The site on this KTSC domain-containing protein from Methanomicrobiales poses a mixed chemical problem. Arginines crowd together on a helix and a nearby loop, with glutamates and exposed aromatic and aliphatic side chains close by. A binder has to accommodate those charges and cover the greasy patches without stranding polar groups away from water.

The binder is a 119-residue nanobody (VHH), numbered sequentially along the chain rather than by an antibody scheme. All structures and binding effects here are computed estimates, not measurements.

Target: MHVKEIINGHIYDTRTSILIGEREERGSFMYKTGNGEFFIYHASPLANRHPSWINPISKSVAIRRHFRYSHNQMAFEQAFCE

Starting binder: QVQLAETGGGLVQPGGARTLSCAASESIFRNYDMGWYRQAPGKPRELVAEIDIYGRLYYGDSLKGRFTISRDNAANTVNLQMNNLAPEDTALYYCNADLMNRGQIADYWGQGTQVTVSS

Computed backbone of the complex, before any changes:
Amino acid sequence: MHVKEIINGHIYDTRTSILIGEREERGSFMYKTGNGEFFIYHASPLANRHPSWINPISKSVAIRRHFRYSHNQMAFEQAFCE
Amino acid sequence: QVQLAETGGGLVQPGGARTLSCAASESIFRNYDMGWYRQAPGKPRELVAEIDIYGRLYYGDSLKGRFTISRDNAANTVNLQMNNLAPEDTALYYCNADLMNRGQIADYWGQGTQVTVSS
């Protein structure tokens, strides 16, 4: 699903961000924004009781956790190197 | 300081069974998703099984039906029962504790325990 949050003046929007990978059957997705920022999107299985949420993370945390997001996964060099 | 301790690895004949155990501190056991990953030579680390803090179970796609994860709350252990083992199950098996909440990100890994299934 689509989620957009503004956190400390930064826009985190799953519709405009690039999917880096996902944890199958967990509702957990790693994204990269157009500005090169990273976040985790947590989709709630009980959206009417527990809303979905966004957790901004540093590039170093994203690198360390990349292997966990193994479905539809973008290759490491494509995601983190320039 | 050691946070996770794996036991139960070793050499197994094809078709055999083995139980791996991971001991954790009470605070880790109570507050973290607990699981097992494995890595065979030349392959990426892959999920074997995980049990979250709510008791929901997750298994790697190629492992369904042969492996069972469980918690033992009295012992603060997470156990992996492996049945009908085959040479492709040969790998270093790691215990993992994982926390990912809003503003809280941490993980711990054990040293790994080797399981070797004779070809």
């Amino acid at each position: 699903m689509h989620v957009k949050e503004i956190i400390n003046g930064h826009i985190y929007d799953t519709r405009t961000s690039i999917l880096i990978g996902e944890r199958e059957e967990r509702g957990s997705f790693m994204y990269k924004t157009g500005n090169g920022e990273f976040f985790i999107y947590h989709a709630s299985p009980l959206a009417n009781r527990h809303p979905s949420w966004i957790n901004p993370i540093s590039k170093s945390v994203a690198i360390r956790r990349h292997f966990r997001y193994s479905h539809n996964q973008m290759a490491f060099e494509q995601a983190f190197c320039e | 300081q050691v946070q996770l301790a794996e036991t139960g690895g070793g050499l197994v004949q094809p078709g055999g069974a083995r139980t791996l155990s991971c001991a954790a501190s009470e605070s880790i056991f109570r507050n973290y998703d607990m699981g097992w990953y494995r890595q065979a030579p030349g392959k990426p680390r892959e999920l074997v099984a995980e049990i979250d803090i709510y008791g929901r179970l997750y298994y790697g796609d190629s492992l369904k039906g042969r492996f069972t994860i469980s918690r033992d709350n009295a012992a603060n252990t997470v156990n992996l029962q492996m049945n009908n083992l085959a040479p492709e199950d040969t790998a270093l098996y790691y215990c993992n504790a994982d926390l990912m909440n809003r503003g809280q990100i941490a993980d711990y890994w054990g040293q790994g325990t080797q399981v070797t299934v004779s070809s």

In the starting model, the binder's CDR3 lies against the target's helix (V61, R65, R68) and strand residues W53 and N55. CDR2 meets target R23 and R26, while framework residues Y37 and W109 rest on target F67. Each trial modifies the running best, initially this design.

## Trial 1: G103E+D107Q

In this binder, G103E+D107Q is predicted to reduce binding. In CDR3, G103 only grazes target N55, while D107 forms salt bridges with target R64 and R68. The variant has no reliable pose. Glutamine cannot supply aspartate's charge, which may matter, but the glycine replacement could also contribute. The starting design stays.

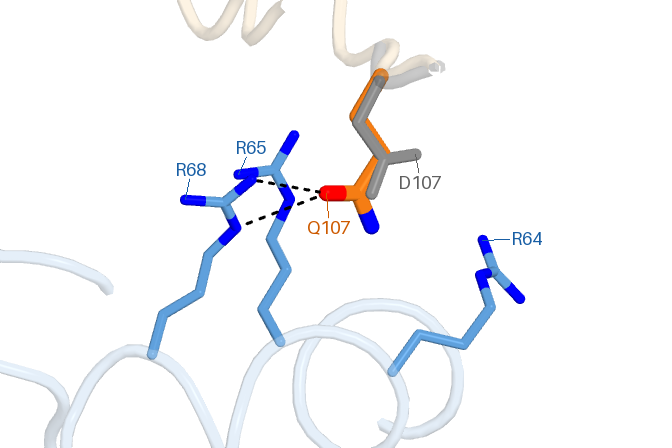
D107Q near target R64, R65 and R68, with the old side chain gray, the new one orange and target residues blue. Only one of the repeated predictions is pictured each time, with dashes for its possible hydrogen bonds; a bond that most other predictions lack is treated as absent in the text.

## Trial 2: M100A

Predicted binding by the M100A variant resembles that of the running best. M100 in CDR3 lies against target R65, whereas alanine only brushes R65 and W53. Binder framework residue R45 gains contact with target F67. Methionine apparently adds little here, and the change is not kept.

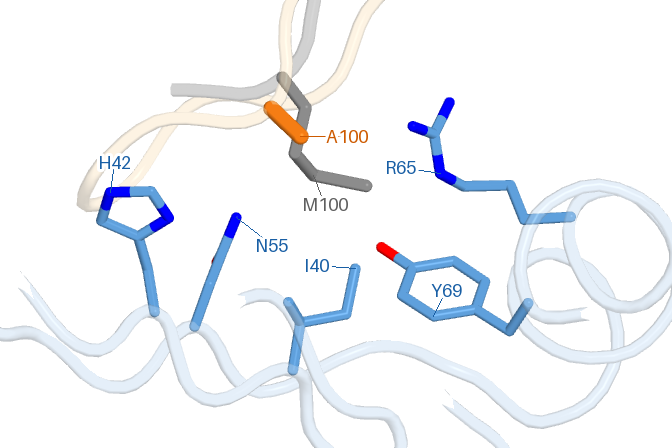
M100A with target I40, H42, N55, R65 and Y69.

## Trial 3: Y58H+R102F

The binder with Y58H+R102F is a far weaker predicted hit than the running best. Y58 in CDR2 rests on target R26, and R102 in CDR3 on target W53. Both are arginine–aromatic pairings, which can offer cation–π attraction. The variant cannot be placed with confidence, so the damage cannot be traced to either change. Both are dropped.

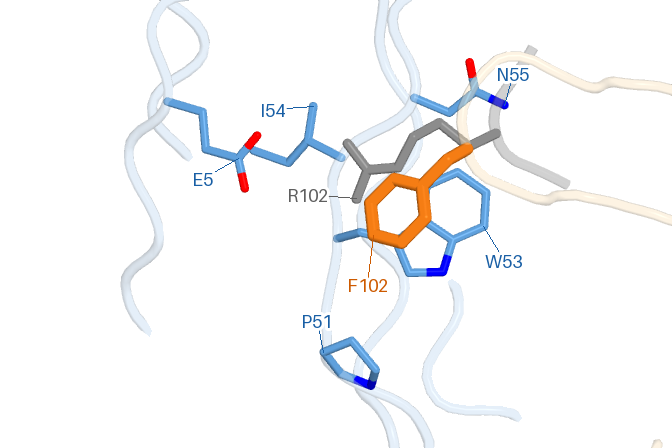
R102F with target E5, P51, W53, I54 and N55.

## Trial 4: Y58Q+D98T

If Y58Q+D98T is applied, binding is expected to fall sharply. D98 in CDR3 forms salt bridges with target R23, R65 and R68, linking the target's loop and helix. Threonine removes that charge, while glutamine removes the ring against target R26. Either loss might explain why no dependable pose emerges, and neither change is kept.

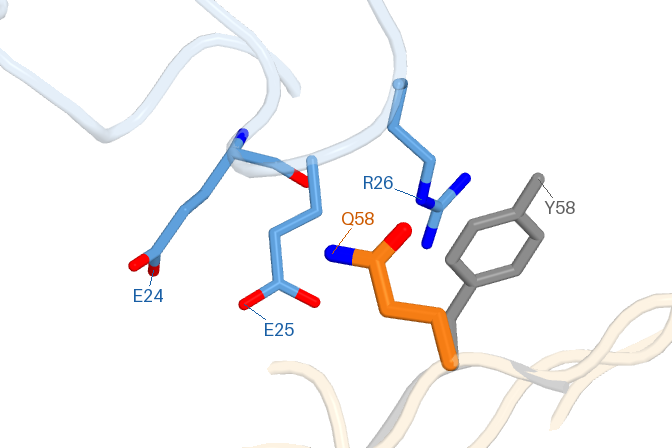
Y58Q with target E24, E25 and R26, the variant overlaid on the earlier pose.

## Trial 5: D107Y

The binder bearing D107Y is predicted to stick to the target far worse than the running best. A bulky, neutral ring replaces the carboxylate that paired with target R64 and R68, and the model finds no convincing pose. This lone change suggests that position 107 needs negative charge, modest size or both. D107 stays.

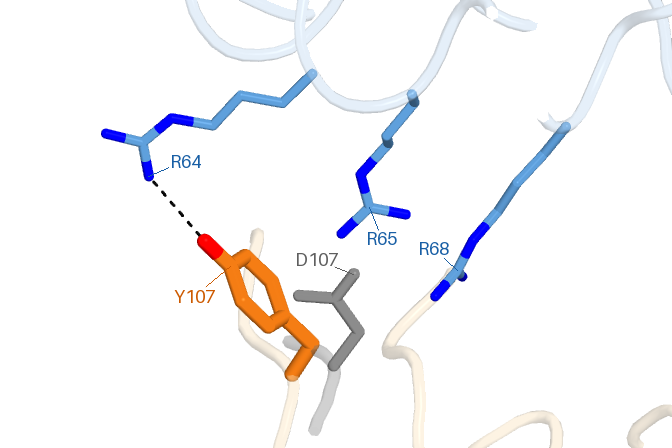
D107Y beside target R64, R65 and R68.

## Trial 6: N96D+D107R

In this binder, N96D+D107R greatly reduces predicted binding. N96 in CDR3 hydrogen-bonds to target R68, which also pairs with binder D107. Arginine at 107 would face like charges, a plausible reason for the lack of a settled pose. The added acid at 96 does not rescue the variant, though its own effect is unknown. The pair is discarded.

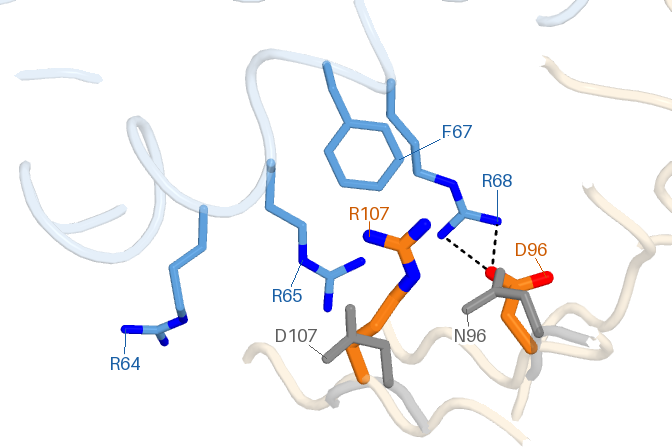
N96D and D107R with target R64, R65, F67 and R68.

## Trial 7: M100E+I105L

Predicted binding by the M100E+I105L variant surpasses that of the running best. Where methionine simply lay against target R65, E100 forms salt bridges with R23 and R65, hydrogen-bonds to S28 and Y69, and touches I40. Also in CDR3, leucine at 105 keeps target R65 but trades V61 for I40. Binder R45 gains contact with target F67.

A carboxylate suits this cluster of cations and hydroxyls, making E100 the likelier contributor, although the changes are not separated. Both are carried forward.

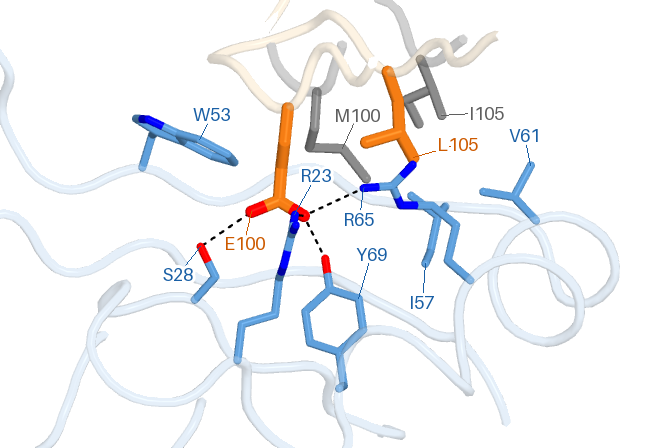
M100E and I105L with target R23, S28, W53, I57, V61, R65 and Y69.

## Trial 8: Y58S

The binder with Y58S is a weaker predicted hit than the running best. Serine gives up the ring's contact with target R26 and instead hydrogen-bonds to the backbone of target E24. Binder N101 also loses its backbone hydrogen bond to target N55. A small polar contact seems a poor substitute for a broad aromatic face, so Y58 remains.

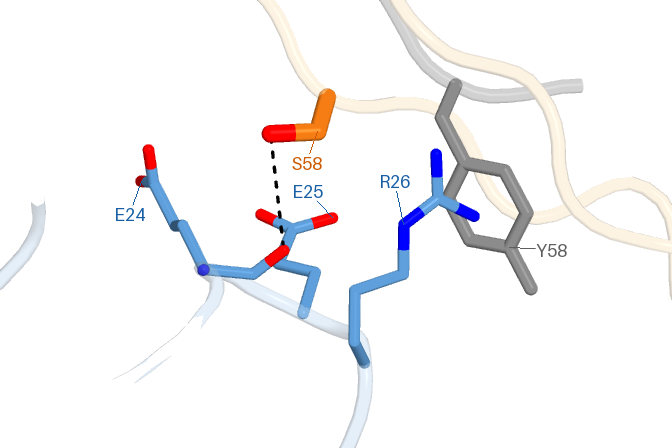
Y58S beside target E24, E25 and R26.

## Trial 9: Y54G+D98T+R102I

If Y54G+D98T+R102I is applied, binding is expected to go down. Glycine at 54 in CDR2 loses tyrosine's hydrogen bond to target H50 and just skims A47. T98 only brushes target R65 and R68, while I102 still rests on target W53.

The pose shifts, bringing binder D33, Y37 and L47 into contact with target R26, R23 and E25, respectively. However, binder E100 loses its salt bridges and its hydrogen bond to target S28. The new contacts apparently cannot replace the disrupted charge network, and the changes are dropped.

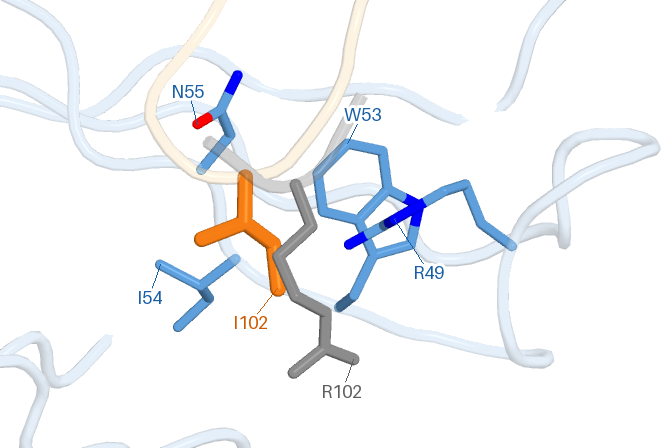
R102I with target R49, W53, I54 and N55, the old binder overlaid on the new pose.

## Trial 10: Y54F+N96Y

The binder bearing Y54F+N96Y is predicted to stick far worse than the running best. Phenylalanine lacks the hydroxyl available to bond with target H50, and tyrosine puts a large ring where N96 bonded to target R68. Crowding near the helix is possible, but without a trustworthy pose the cause remains open. Neither change is kept.

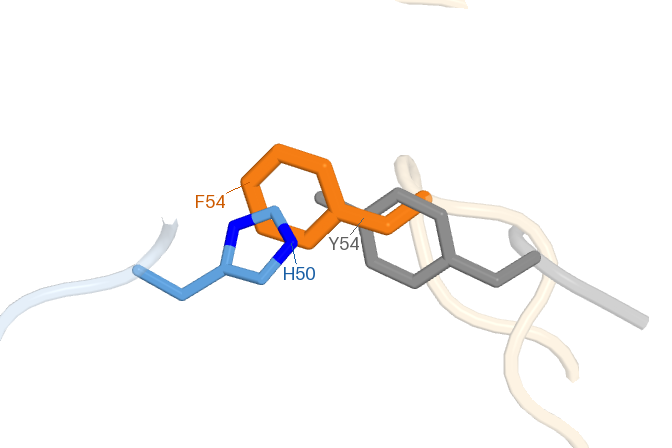
Y54F beside target H50.

## Trial 11: G103Y

In this binder, G103Y boosts predicted binding. In the running best, G103 makes a backbone hydrogen bond to target N55, whereas tyrosine makes only glancing contact with it. The contacts do not explain the gain, though replacing a flexible glycine might steady CDR3. Y103 is carried forward.

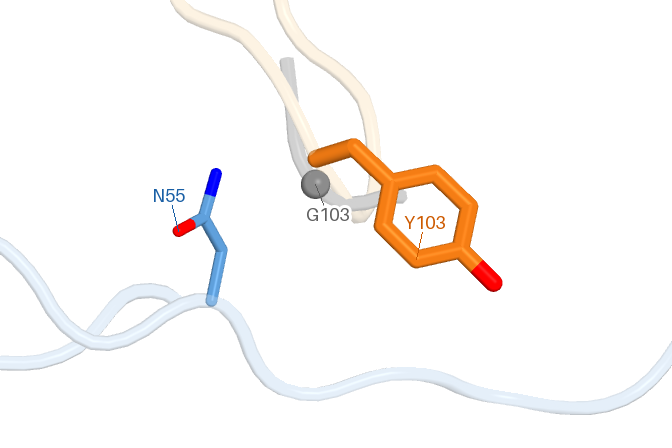
G103Y beside target N55.

## Trial 12: E100W+R102S+L105Y

Predicted binding by the E100W+R102S+L105Y variant trails far behind that of the running best. W100 leans on target H42, abandoning glutamate's salt bridges and hydrogen bonds, and S102 retains little contact with target W53. Y105 keeps leucine's contacts with target I40, I57 and R65 and adds hydrogen bonds to H42, N55 and, through backbone, R64. Binder Y54 settles against target H50.

These additions do not compensate, suggesting that charge pairing at 100 or coverage of target W53 matters more. The set is discarded.

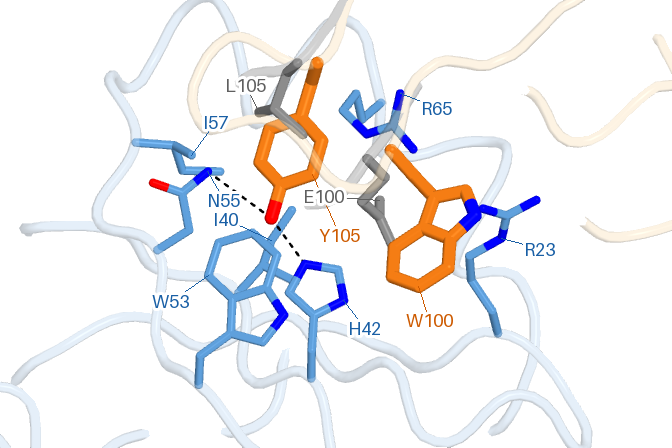
E100W and L105Y with target R23, I40, H42, W53, N55, I57 and R65.

## Trial 13: D107E

The binder with D107E is a predicted hit comparable to the running best. D107 now pairs only with target R68, and the longer glutamate also reaches R64 and R65. Binder Y58 gains contact with target E25. Keeping the charge appears sufficient, with no evident reward for extra salt bridges. D107 stays.

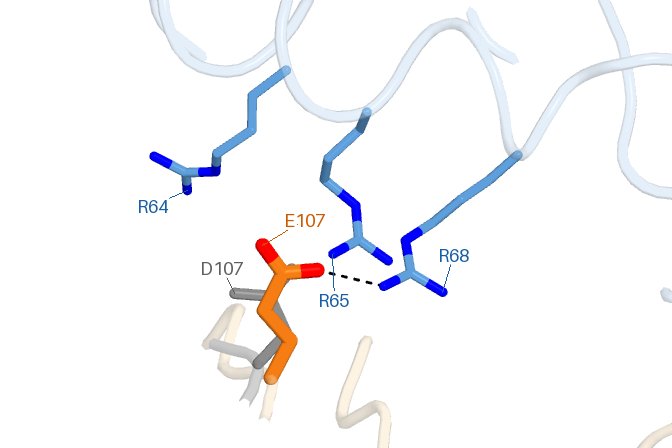
D107E with target R64, R65 and R68.

## Trial 14: Y58L+D98S+R102S

If Y58L+D98S+R102S is applied, binding is expected to drop steeply. The changes remove the ring against target R26, the acid among target R23, R65 and R68, and the long side chain on target W53. No credible pose results. Weakening separate parts of the interface together may be too much, and the running best stands.

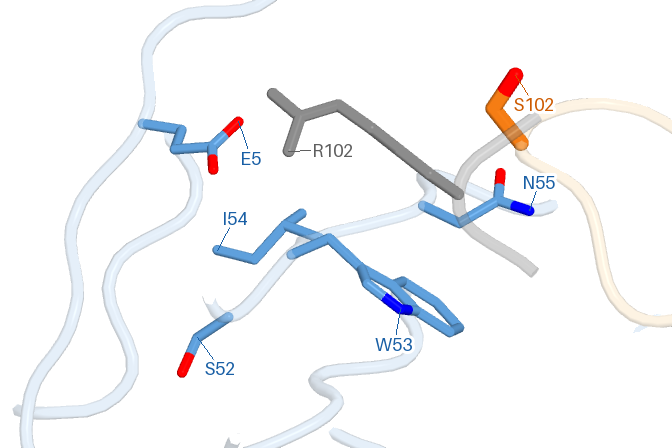
R102S with target E5, S52, W53, I54 and N55, the variant overlaid on the earlier pose.

## Trial 15: Y32F+N101T+L105I

The binder bearing Y32F+N101T+L105I is predicted to stick better than the running best. Position 32 in CDR1 has no consistent target contact before or after, and T101 preserves the backbone hydrogen bond to target N55. The restored I105 keeps target R65 and returns to V61, leaving I40 and I57. Binder E100 now also lies against target R65 but loses its hydrogen bond to S28.

The β-branched threonine and isoleucine might help shape CDR3, but the contacts single out no cause. All three changes are carried forward.

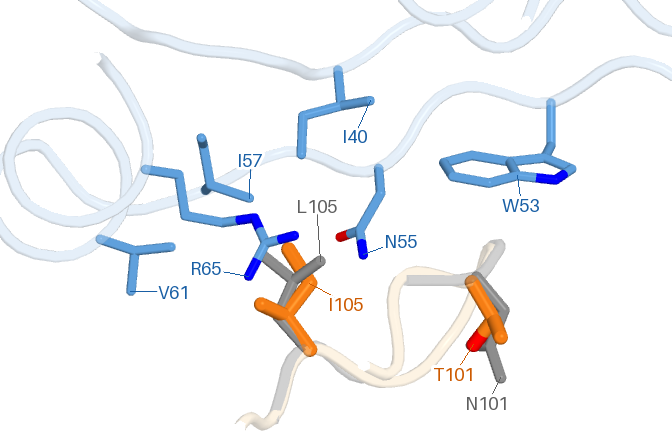
N101T and L105I with target I40, W53, N55, I57, V61 and R65.

## Trial 16: E100I+R102H

In this binder, E100I+R102H sharply reduces predicted binding. I100 touches target H42 instead of pairing with R23 and R65 and bonding to Y69. H102 still contacts target W53 but lacks the backbone hydrogen bond to N55. Binder Y37 gains a hydrogen bond to target R23, while binder D98 stops packing against R68. Losing the acid is the likelier cause, though histidine may contribute. Both changes are dropped.

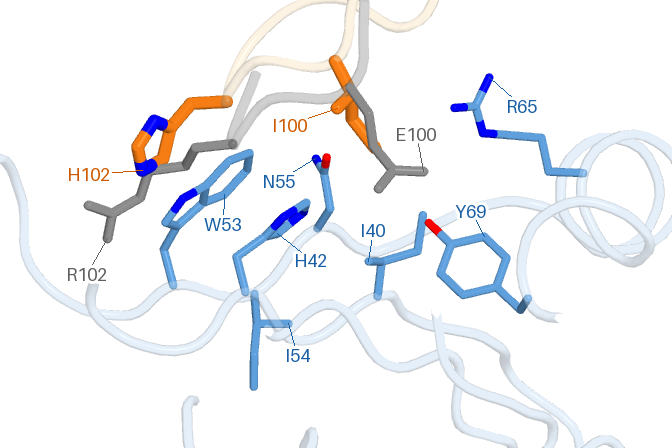
E100I and R102H with target I40, H42, W53, I54, N55, R65 and Y69.

## Trial 17: D98G+E100M+D107N

Predicted binding by the D98G+E100M+D107N variant falls far short of the running best. The changes neutralize the CDR3 acids facing target R23, R65 and R68, and the model cannot settle on a pose. The starting design tolerates M100, but with D98 and D107 present, so the combined loss of charge is a likely explanation. The changes are not kept.

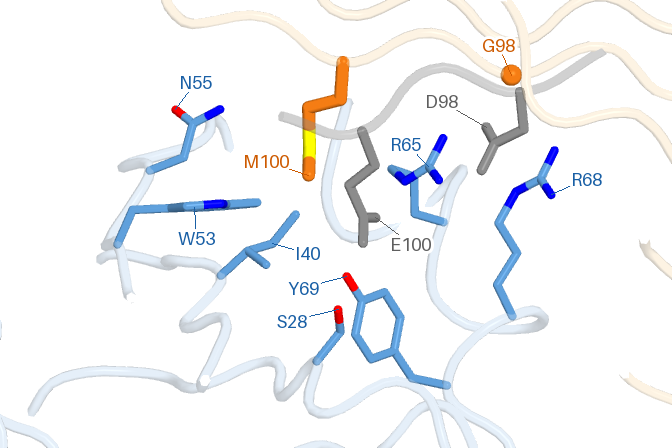
D98G and E100M with target S28, I40, W53, N55, R65, R68 and Y69, the variant overlaid on the earlier pose.

## The overall best design

The best design comes from trial 15 and differs from the start by Y32F+M100E+N101T+G103Y. Its predicted binding is far better than the start's, with moderate confidence in the modelled interface.

Final binder: QVQLAETGGGLVQPGGARTLSCAASESIFRNFDMGWYRQAPGKPRELVAEIDIYGRLYYGDSLKGRFTISRDNAANTVNLQMNNLAPEDTALYYCNADLETRYQIADYWGQGTQVTVSS

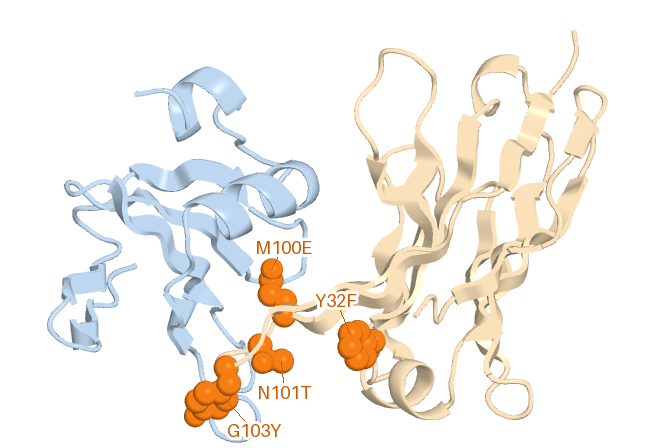
The final complex, with the target pale blue, the binder pale orange and side chains that differ from the start as orange spheres.

## What this target wants

The predictions favor an acidic CDR3 facing target R23, R65 and R68: aspartate at 98, glutamate at 100 and either acid at 107. The evidence for 98 and for glutamate at 100 comes from combined changes. Binder E50 adds salt bridges to target R23 and R26, but is never varied.

Around that charged center, the models favor binder Y58 against target R26 and Y103 within CDR3. The best design also has binder I105 on target V61 and R65, R102 on W53, Y54 on H50, a compact N96 bonded to R68, and T101 bonded through backbone to N55. Framework Y37, R45 and W109 cover target F67.

The predictions argue against neutralizing the CDR3 acids, putting a ring or positive charge at 107, shrinking Y58, or trading charge pairing for hydrophobic bulk. Extra contacts alone do not reliably improve predicted binding here.